Designing a minibinder for a DUF1896 domain-containing protein

The starting design is an 89-residue minibinder that lays two helices against a mostly helical surface of its target, a DUF1896 domain-containing protein from Bacteroidota. Every structure and binding outcome here comes from computation, not experiment.

Target sequence: MTTTKTTTTKDEREDLSYFTLSLQSFLNESFPELANDKTFIGERSDLATQTYADALQAGHTHPEASELANEALYEGLHFSKFDMLFKVICNEFDSQMPDDELRPFTMKMYPFCTDVFSKYSTDEPEFADSADYELLYTELTGTVAIHIEENGLW

Starting binder sequence: NPAISRLLLYTYAHAYGARKASSNPRDRAAIARAMERAREIFRNFDRLSDDEILDRLHAILEDLPPFVPPEDMDQLFRILEEIRRALNS

Computed backbone of the complex, before any changes:
Amino acid sequence: MTTTKTTTTKDEREDLSYFTLSLQSFLNESFPELANDKTFIGERSDLATQTYADALQAGHTHPEASELANEALYEGLHFSKFDMLFKVICNEFDSQMPDDELRPFTMKMYPFCTDVFSKYSTDEPEFADSADYELLYTELTGTVAIHIEENGLW
Amino acid sequence: NPAISRLLLYTYAHAYGARKASSNPRDRAAIARAMERAREIFRNFDRLSDDEILDRLHAILEDLPPFVPPEDMDQLFRILEEIRRALNS
Repeated sequence: MTTTKTTTTKDEREDLSYFTLSLQSFLNESFPELANDKTFIGERSDLATQTYADALQAGHTHPEASELANEALYEGLHFSKFDMLFKVICNEFDSQMPDDELRPFTMKMYPFCTDVFSKYSTDEPEFADSADYELLYTELTGTVAIHIEENGLW
Repeated sequence: NPAISRLLLYTYAHAYGARKASSNPRDRAAIARAMERAREIFRNFDRLSDDEILDRLHAILEDLPPFVPPEDMDQLFRILEEIRRALNS
């Protein structure tokens, strides 16, 4: 129904703002390589907003529409390489630096781990539950450990 | 060779874990020497041939069983053998 556009224009701006802020917060935390990509954020926020509106038009409930919009918003962002590296550093290297330095150190190490991550199919569904997750964890541990011994913490 | 790089990093990770878990200074020193041998491979990775790296890794793996659990050592030796078979095929 096109008459919803007047009310939906205000609601769509509020939804767009919500999706943009929600996605931005998530990327800052878990996908720092995407956090400054305004085109990516804008396109995903527009897609989620449109998905929500289309779902309501099709007769879905607000919770169902929200679920569909979130699926669109976060497509392909279910496994965070950064979060995995942060887990490795927190679990295996927490004794080597103060707690408030663990995330800054993860930010430093992340670019050095590109080749390690490239060896694994991290885009596959359920990668985090697979045996390859443990192998990647071990390889990341070795990468960080050897880097610290060769170069220090900073 | 990415498979060899992976074995090097796995070996180092297990040695690191073993050193971290040990309170015995003698064991810690022995593990640290194995770790230094692995770091030397890492520093020279692009200069050394695949066969030279594998021979050095094999020697390191033979010195780790007192410190690294048997199931982890079995995995590391299996990976080494798989790489050697792949290079010979």

On the binder's first helix, Arg6, Leu9 and Tyr10 gather around target Glu139, while Tyr12, Ala13 and Tyr16 cover a patch that includes target Thr141, Ala145 and Ile146. Binder Arg19 and Lys20 form salt bridges with target Glu149 and Glu92, respectively. From the second helix, Phe42 rests on target Ile146, and Arg39 and Arg43 pair with target Glu150. Each trial mutates the parent sequence, meaning the best binder so far.

Problem 1. Binder Leu9 lies against target Glu139. What does L9Y do?

Solution. Predicted affinity increases greatly, and this variant becomes the parent sequence. Tyr9 reaches target Val116, Glu139, Gly142, Thr143 and Ile146, while binder Pro2 and Ser5 gain contact with target Lys119. The larger ring probably fills the space over Gly142, which has no side chain.

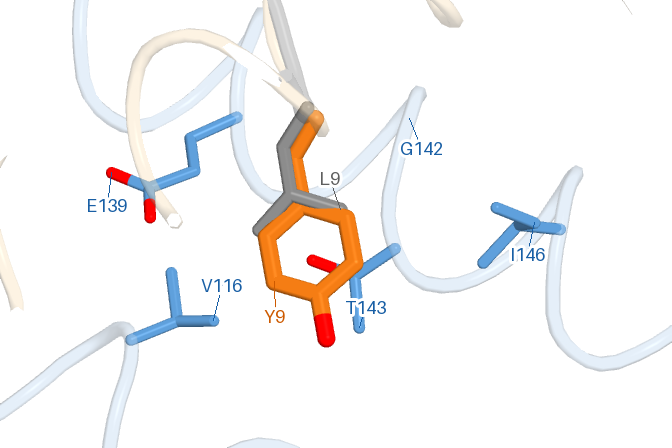
L9Y with target Val116, Glu139, Gly142, Thr143 and Ile146, showing the old side chain in gray, the new in orange and target residues in blue. Only one of the repeated predictions is pictured each time, with dashes for its possible hydrogen bonds; a bond that most other predictions lack is treated as absent in the text.

Problem 2. Binder Pro2 touches target Lys119, and binder Tyr10 covers target Leu135, Thr138 and Glu139. What follows from P2A with Y10R?

Solution. The pair is predicted to impair binding severely, and no reliable bound arrangement emerges. Lost packing from either ring could be responsible.

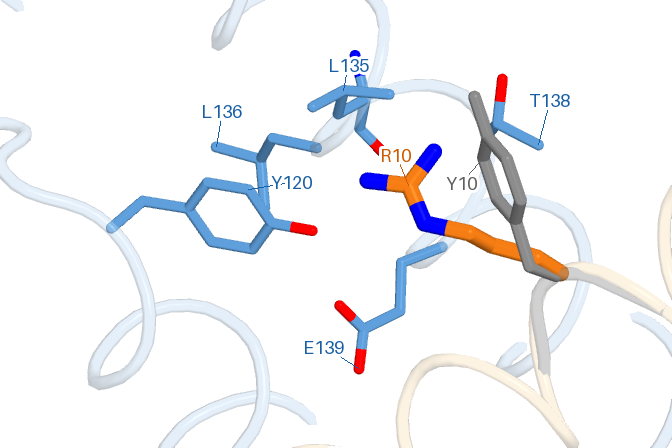
Y10R, overlaid on the parent's pose, near target Leu135, Thr138 and Glu139.

Problem 3. Binder Arg39 lies along target Ile146, Glu149 and Glu150, forming a salt bridge with the last. How does R39L fare?

Solution. Predicted affinity decreases. Leu39 touches the same residues but cannot form the salt bridge, suggesting that charge adds something beyond packing here.

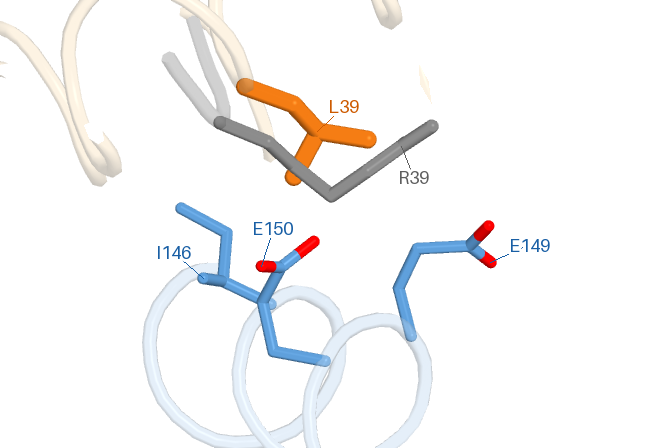
R39L beside target Ile146, Glu149 and Glu150.

Problem 4. Binder Tyr16 rests on target Phe93 and Ala145 and hydrogen-bonds to target Gln96 and the Glu92 backbone. What happens with Y16R?

Solution. There is a large decrease in predicted affinity, and the binder's placement becomes uncertain. Arginine can donate hydrogen bonds, but its flexible chain is probably a poor substitute for a ring against this nonpolar patch.

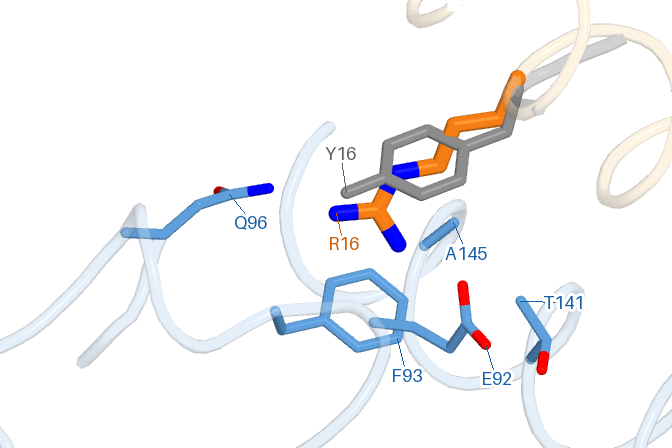
Y16R, overlaid on the parent's pose, near target Glu92, Phe93, Gln96 and Ala145.

Problem 5. Binder Lys20 holds target Glu92 through a salt bridge and a hydrogen bond to its backbone. What is the effect of K20R?

Solution. Predicted affinity is essentially unchanged, so the parent sequence keeps lysine. Arg20 preserves both interactions and also leans on Glu92. Either positive side chain seems to serve.

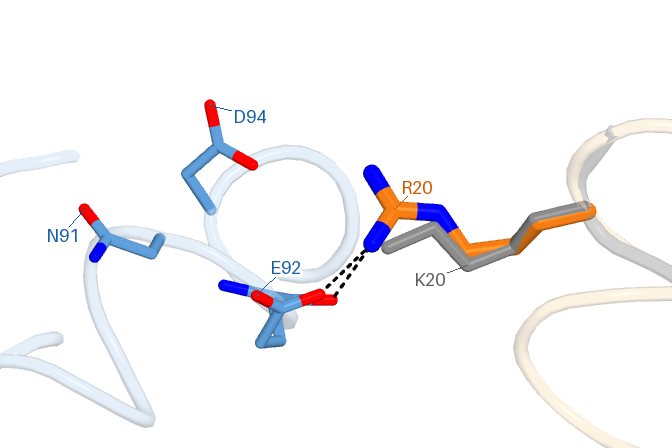
K20R beside target Asn91, Glu92 and Asp94.

Problem 6. Binder His14 only grazes target Thr138, while binder Lys20 pairs with target Glu92. What comes of H14S with K20H?

Solution. Predicted affinity decreases sharply, with no dependable model of the complex. Histidine is shorter than lysine and mostly neutral, so it probably forfeits the salt bridge, though H14S may contribute too.

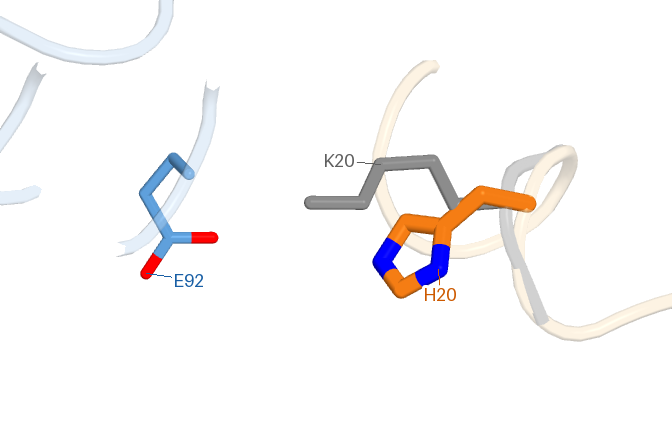
K20H, overlaid on the parent's pose, near target Glu92.

Problem 7. Binder Tyr12 covers target Ala145 and Ile146, and binder His14 sits at the edge of target Thr138. How do Y12E and H14Y fare together?

Solution. They are predicted to impair binding greatly, leaving the binding geometry unresolved. Glutamate may be ill suited to a nonpolar patch on an acidic surface, or the larger ring at position 14 may crowd its neighbours.

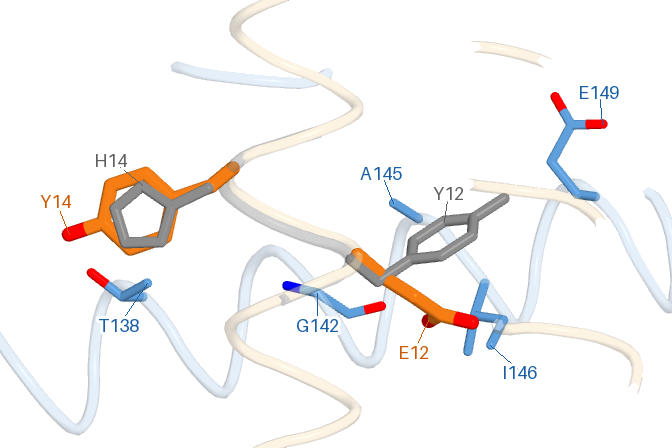
Y12E and H14Y, overlaid on the parent's pose, near target Thr138, Ala145, Ile146 and Glu149.

Problem 8. Binder Tyr9 contacts target Val116, Glu139, Gly142, Thr143 and Ile146. What does Y9F, which removes its hydroxyl, do?

Solution. Predicted affinity decreases steeply, and the binder cannot be placed with confidence. The hydroxyl appears important, but the parent shows no hydrogen bond from it to the target, so the contacts do not explain why.

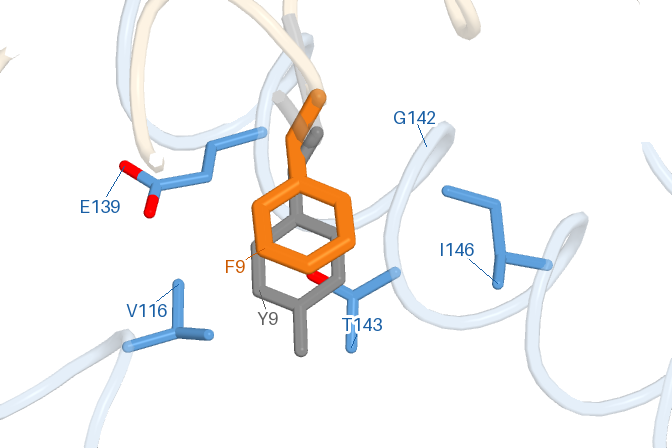
Y9F with target Val116, Glu139, Gly142, Thr143 and Ile146.

Problem 9. Binder Tyr9 and Tyr10 together span the target helix from Leu135 to Ile146. What results from Y9I with Y10R?

Solution. A severe impairment of binding is predicted, without a trustworthy bound structure. Removing both rings probably strips away central packing, although neither mutation is tested alone.

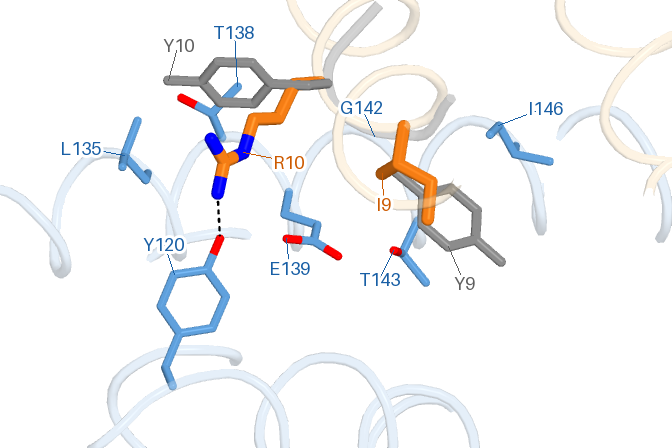
Y9I and Y10R with target Leu135, Thr138, Glu139, Gly142 and Ile146.

Problem 10. Binder Ser5 hydrogen-bonds to target Lys119, and binder Tyr10 lies over target Leu135, Thr138 and Glu139. What about S5T with Y10G?

Solution. Predicted affinity decreases greatly, and no clear docking emerges. Glycine removes the side chain and tends to destabilize helices, making it the likelier cause, but S5T cannot be excluded.

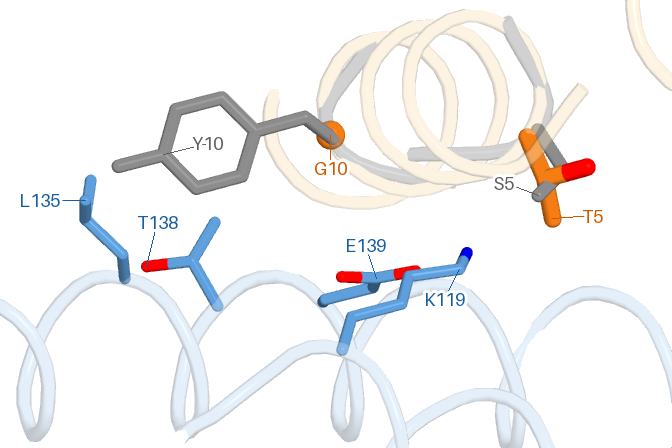
S5T and Y10G, overlaid on the parent's pose, near target Lys119, Leu135, Thr138 and Glu139.

Problem 11. Binder Arg43 presses against target Glu150 in a salt bridge. How does R43N compare?

Solution. This mutation is predicted to impair binding strongly. Asn43 scarcely reaches Glu150, and contacts disappear between binder Phe42 and Glu150 and between binder Tyr9 and target Gly142. Binder Arg39 gains a salt bridge to target Glu149, apparently too little to offset the lost reach and charge.

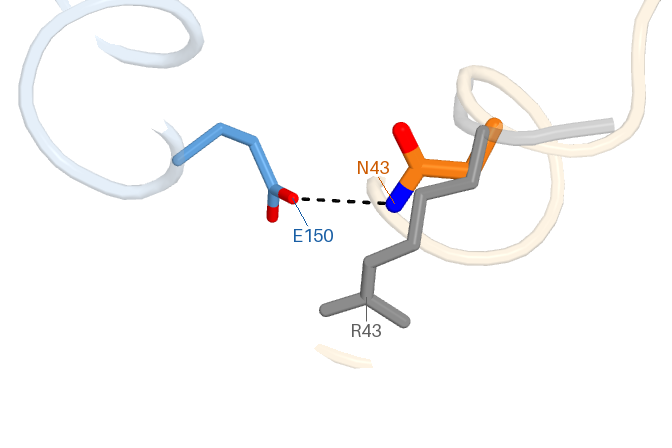
R43N beside target Glu150.

Problem 12. Binder Tyr9 and Tyr10 flank target Glu139, extending toward target Ile146 and Leu135, respectively. What do Y9N and Y10F do together?

Solution. Predicted affinity decreases by a wide margin. Phe10 retains the old packing. Asn9 touches Glu139 and hydrogen-bonds to target Thr143, but gives up target Val116, Gly142 and Ile146, while binder Pro2 and Ser5 lose contacts with target Lys119. The new hydrogen bonds seem unable to replace a ring's broad coverage.

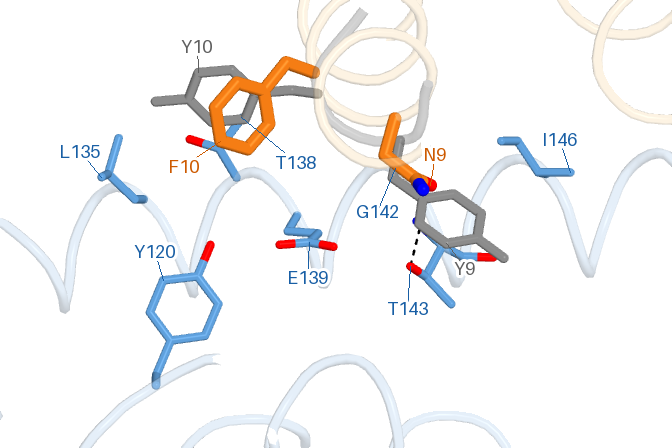
Y9N and Y10F with target Leu135, Glu139, Gly142, Thr143 and Ile146.

Problem 13. Binder Tyr16 combines packing against target Phe93 and Ala145 with hydrogen bonds to target Glu92 and Gln96. Where does Y16L lead?

Solution. It is predicted to impair binding heavily, and the modelled complex is unreliable. Leucine is hydrophobic but lacks the ring and hydroxyl, so nonpolar character alone appears insufficient.

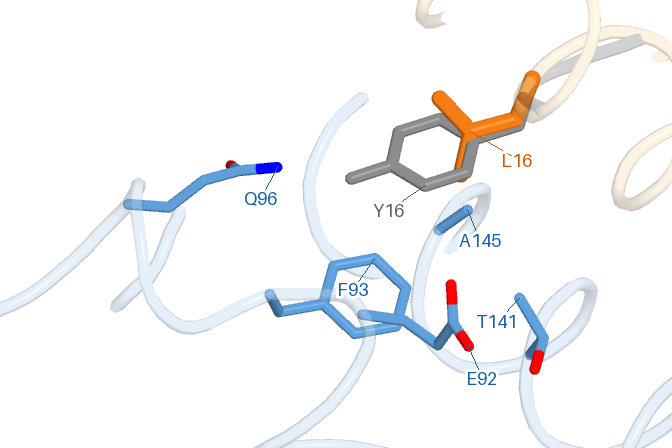
Y16L, overlaid on the parent's pose, near target Glu92, Phe93, Gln96 and Ala145.

Problem 14. Binder Arg43 meets target Glu150 through both packing and charge. What does R43M bring?

Solution. Predicted affinity decreases drastically, with no well-defined position for the binder. Methionine is long but neutral, so this trial and R43N together point to the positive charge as important.

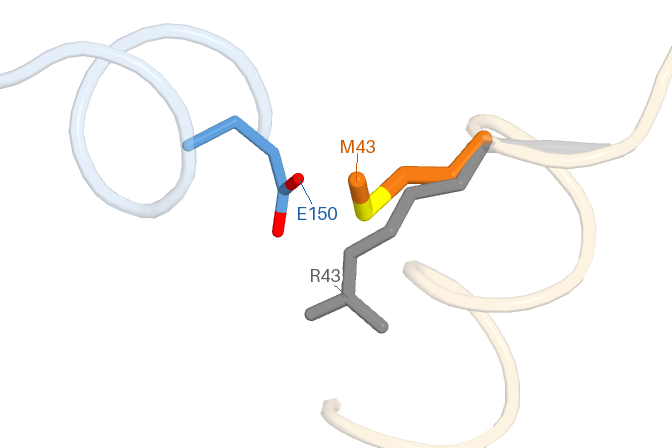
R43M, overlaid on the parent's pose, near target Glu150.

Problem 15. Binder Arg6 hydrogen-bonds to target Tyr120 and forms a salt bridge with target Glu139. What is the effect of R6W?

Solution. Binding is predicted to be greatly impaired, and how the chains meet is left uncertain. The rigid indole may be too bulky for this polar corner.

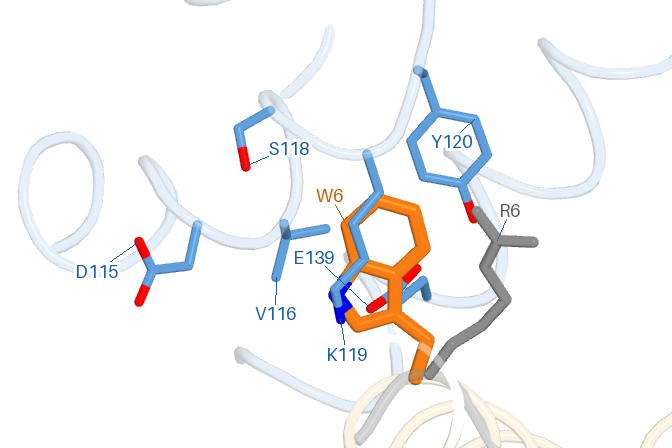
R6W, overlaid on the parent's pose, near target Val116, Lys119, Tyr120 and Glu139.

Problem 16. Binder His14 brushes target Thr138, while binder Tyr16 engages target Glu92, Phe93, Gln96 and Ala145. How does H14T with Y16L fare?

Solution. Predicted affinity decreases sharply, and no convincing complex results. Y16L does this by itself, so the trial says little about H14T except that it offers no rescue.

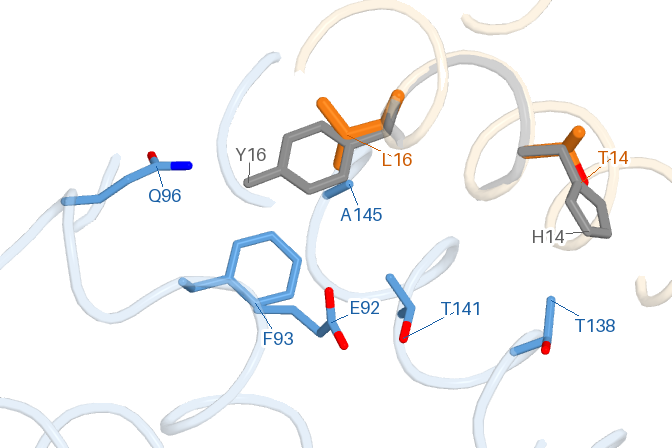
H14T and Y16L, overlaid on the parent's pose, near target Phe93, Gln96, Thr138 and Ala145.

Problem 17. Binder Lys20 pairs with target Glu92, and binder Phe42 lies on target Ile146 and Glu150. What follows from K20R with F42I?

Solution. Predicted affinity stays about level, and neither mutation is kept. Arg20 forms salt bridges with target Glu92 and Asp94, while Ile42 only skims Ile146. Binder Arg39 gains a bridge to target Glu149, but binder Pro2 and Ser5 lose contacts with target Lys119. Gains and losses may cancel.

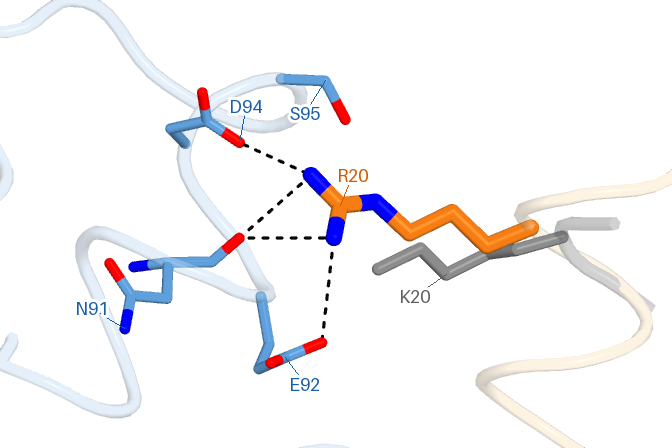
K20R beside target Asn91, Glu92, Asp94 and Ser95.

Problem 18. Binder Arg6 links target Tyr120 and Glu139, and binder Phe42 touches target Ile146 and Glu150. What happens with R6S and F42Y?

Solution. The pair is predicted to improve binding and is carried into the parent sequence. Ser6 hydrogen-bonds to target Lys119 and Glu139, while Tyr42 keeps the old ring's contacts. A small polar residue may suit position 6 even without a salt bridge, but neither mutation can be credited separately.

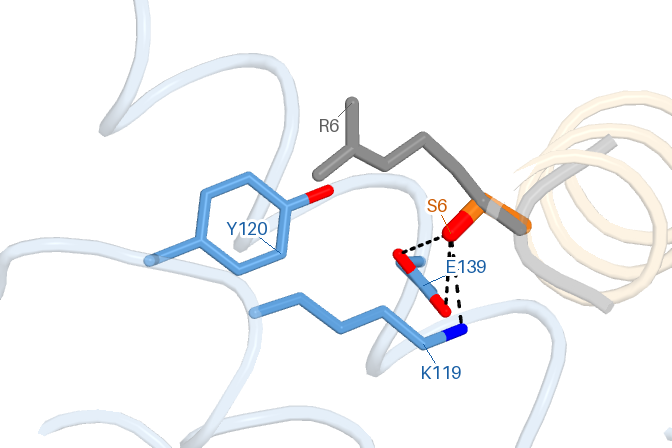
R6S beside target Lys119, Tyr120 and Glu139.

The best design overall carries R6S, L9Y and F42Y, with a confidently modelled interface and far higher predicted affinity than the start.

Final binder sequence: NPAISSLLYYTYAHAYGARKASSNPRDRAAIARAMERAREIYRNFDRLSDDEILDRLHAILEDLPPFVPPEDMDQLFRILEEIRRALNS

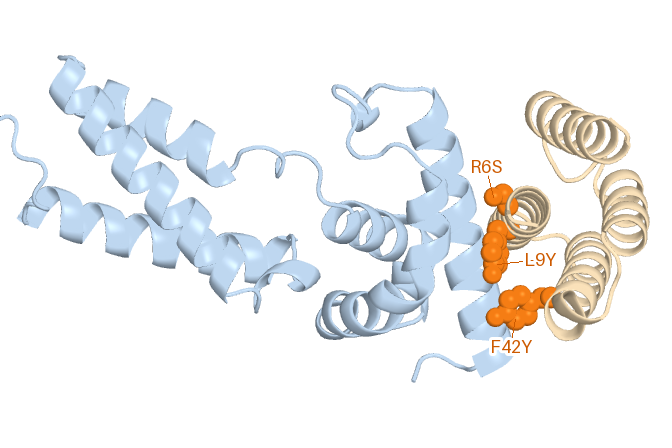
The final complex, with the target in pale blue, the binder in pale orange and the R6S, L9Y and F42Y side chains as orange spheres.

What does this target want from a binder? The predictions favor tyrosines along the binder's first helix, facing the target helix from Leu135 to Ile146. The clearest cases are Tyr9 over target Gly142, where even phenylalanine falls far short, and Tyr16, which combines packing on target Phe93 with hydrogen bonds. Binder Tyr10 and Tyr12 also seem worth keeping, though that evidence comes only from paired mutations.

Around these rings, the predictions favor long, positive side chains on the binder: lysine or arginine at position 20 for target Glu92, and arginine at 39 and especially 43 for target Glu150. Serine at binder position 6 and tyrosine at 42 are favored as a pair. The changes to avoid, by these computations, are replacing the central tyrosines with smaller or charged residues, neutralizing the partners of Glu150, and putting tryptophan at position 6.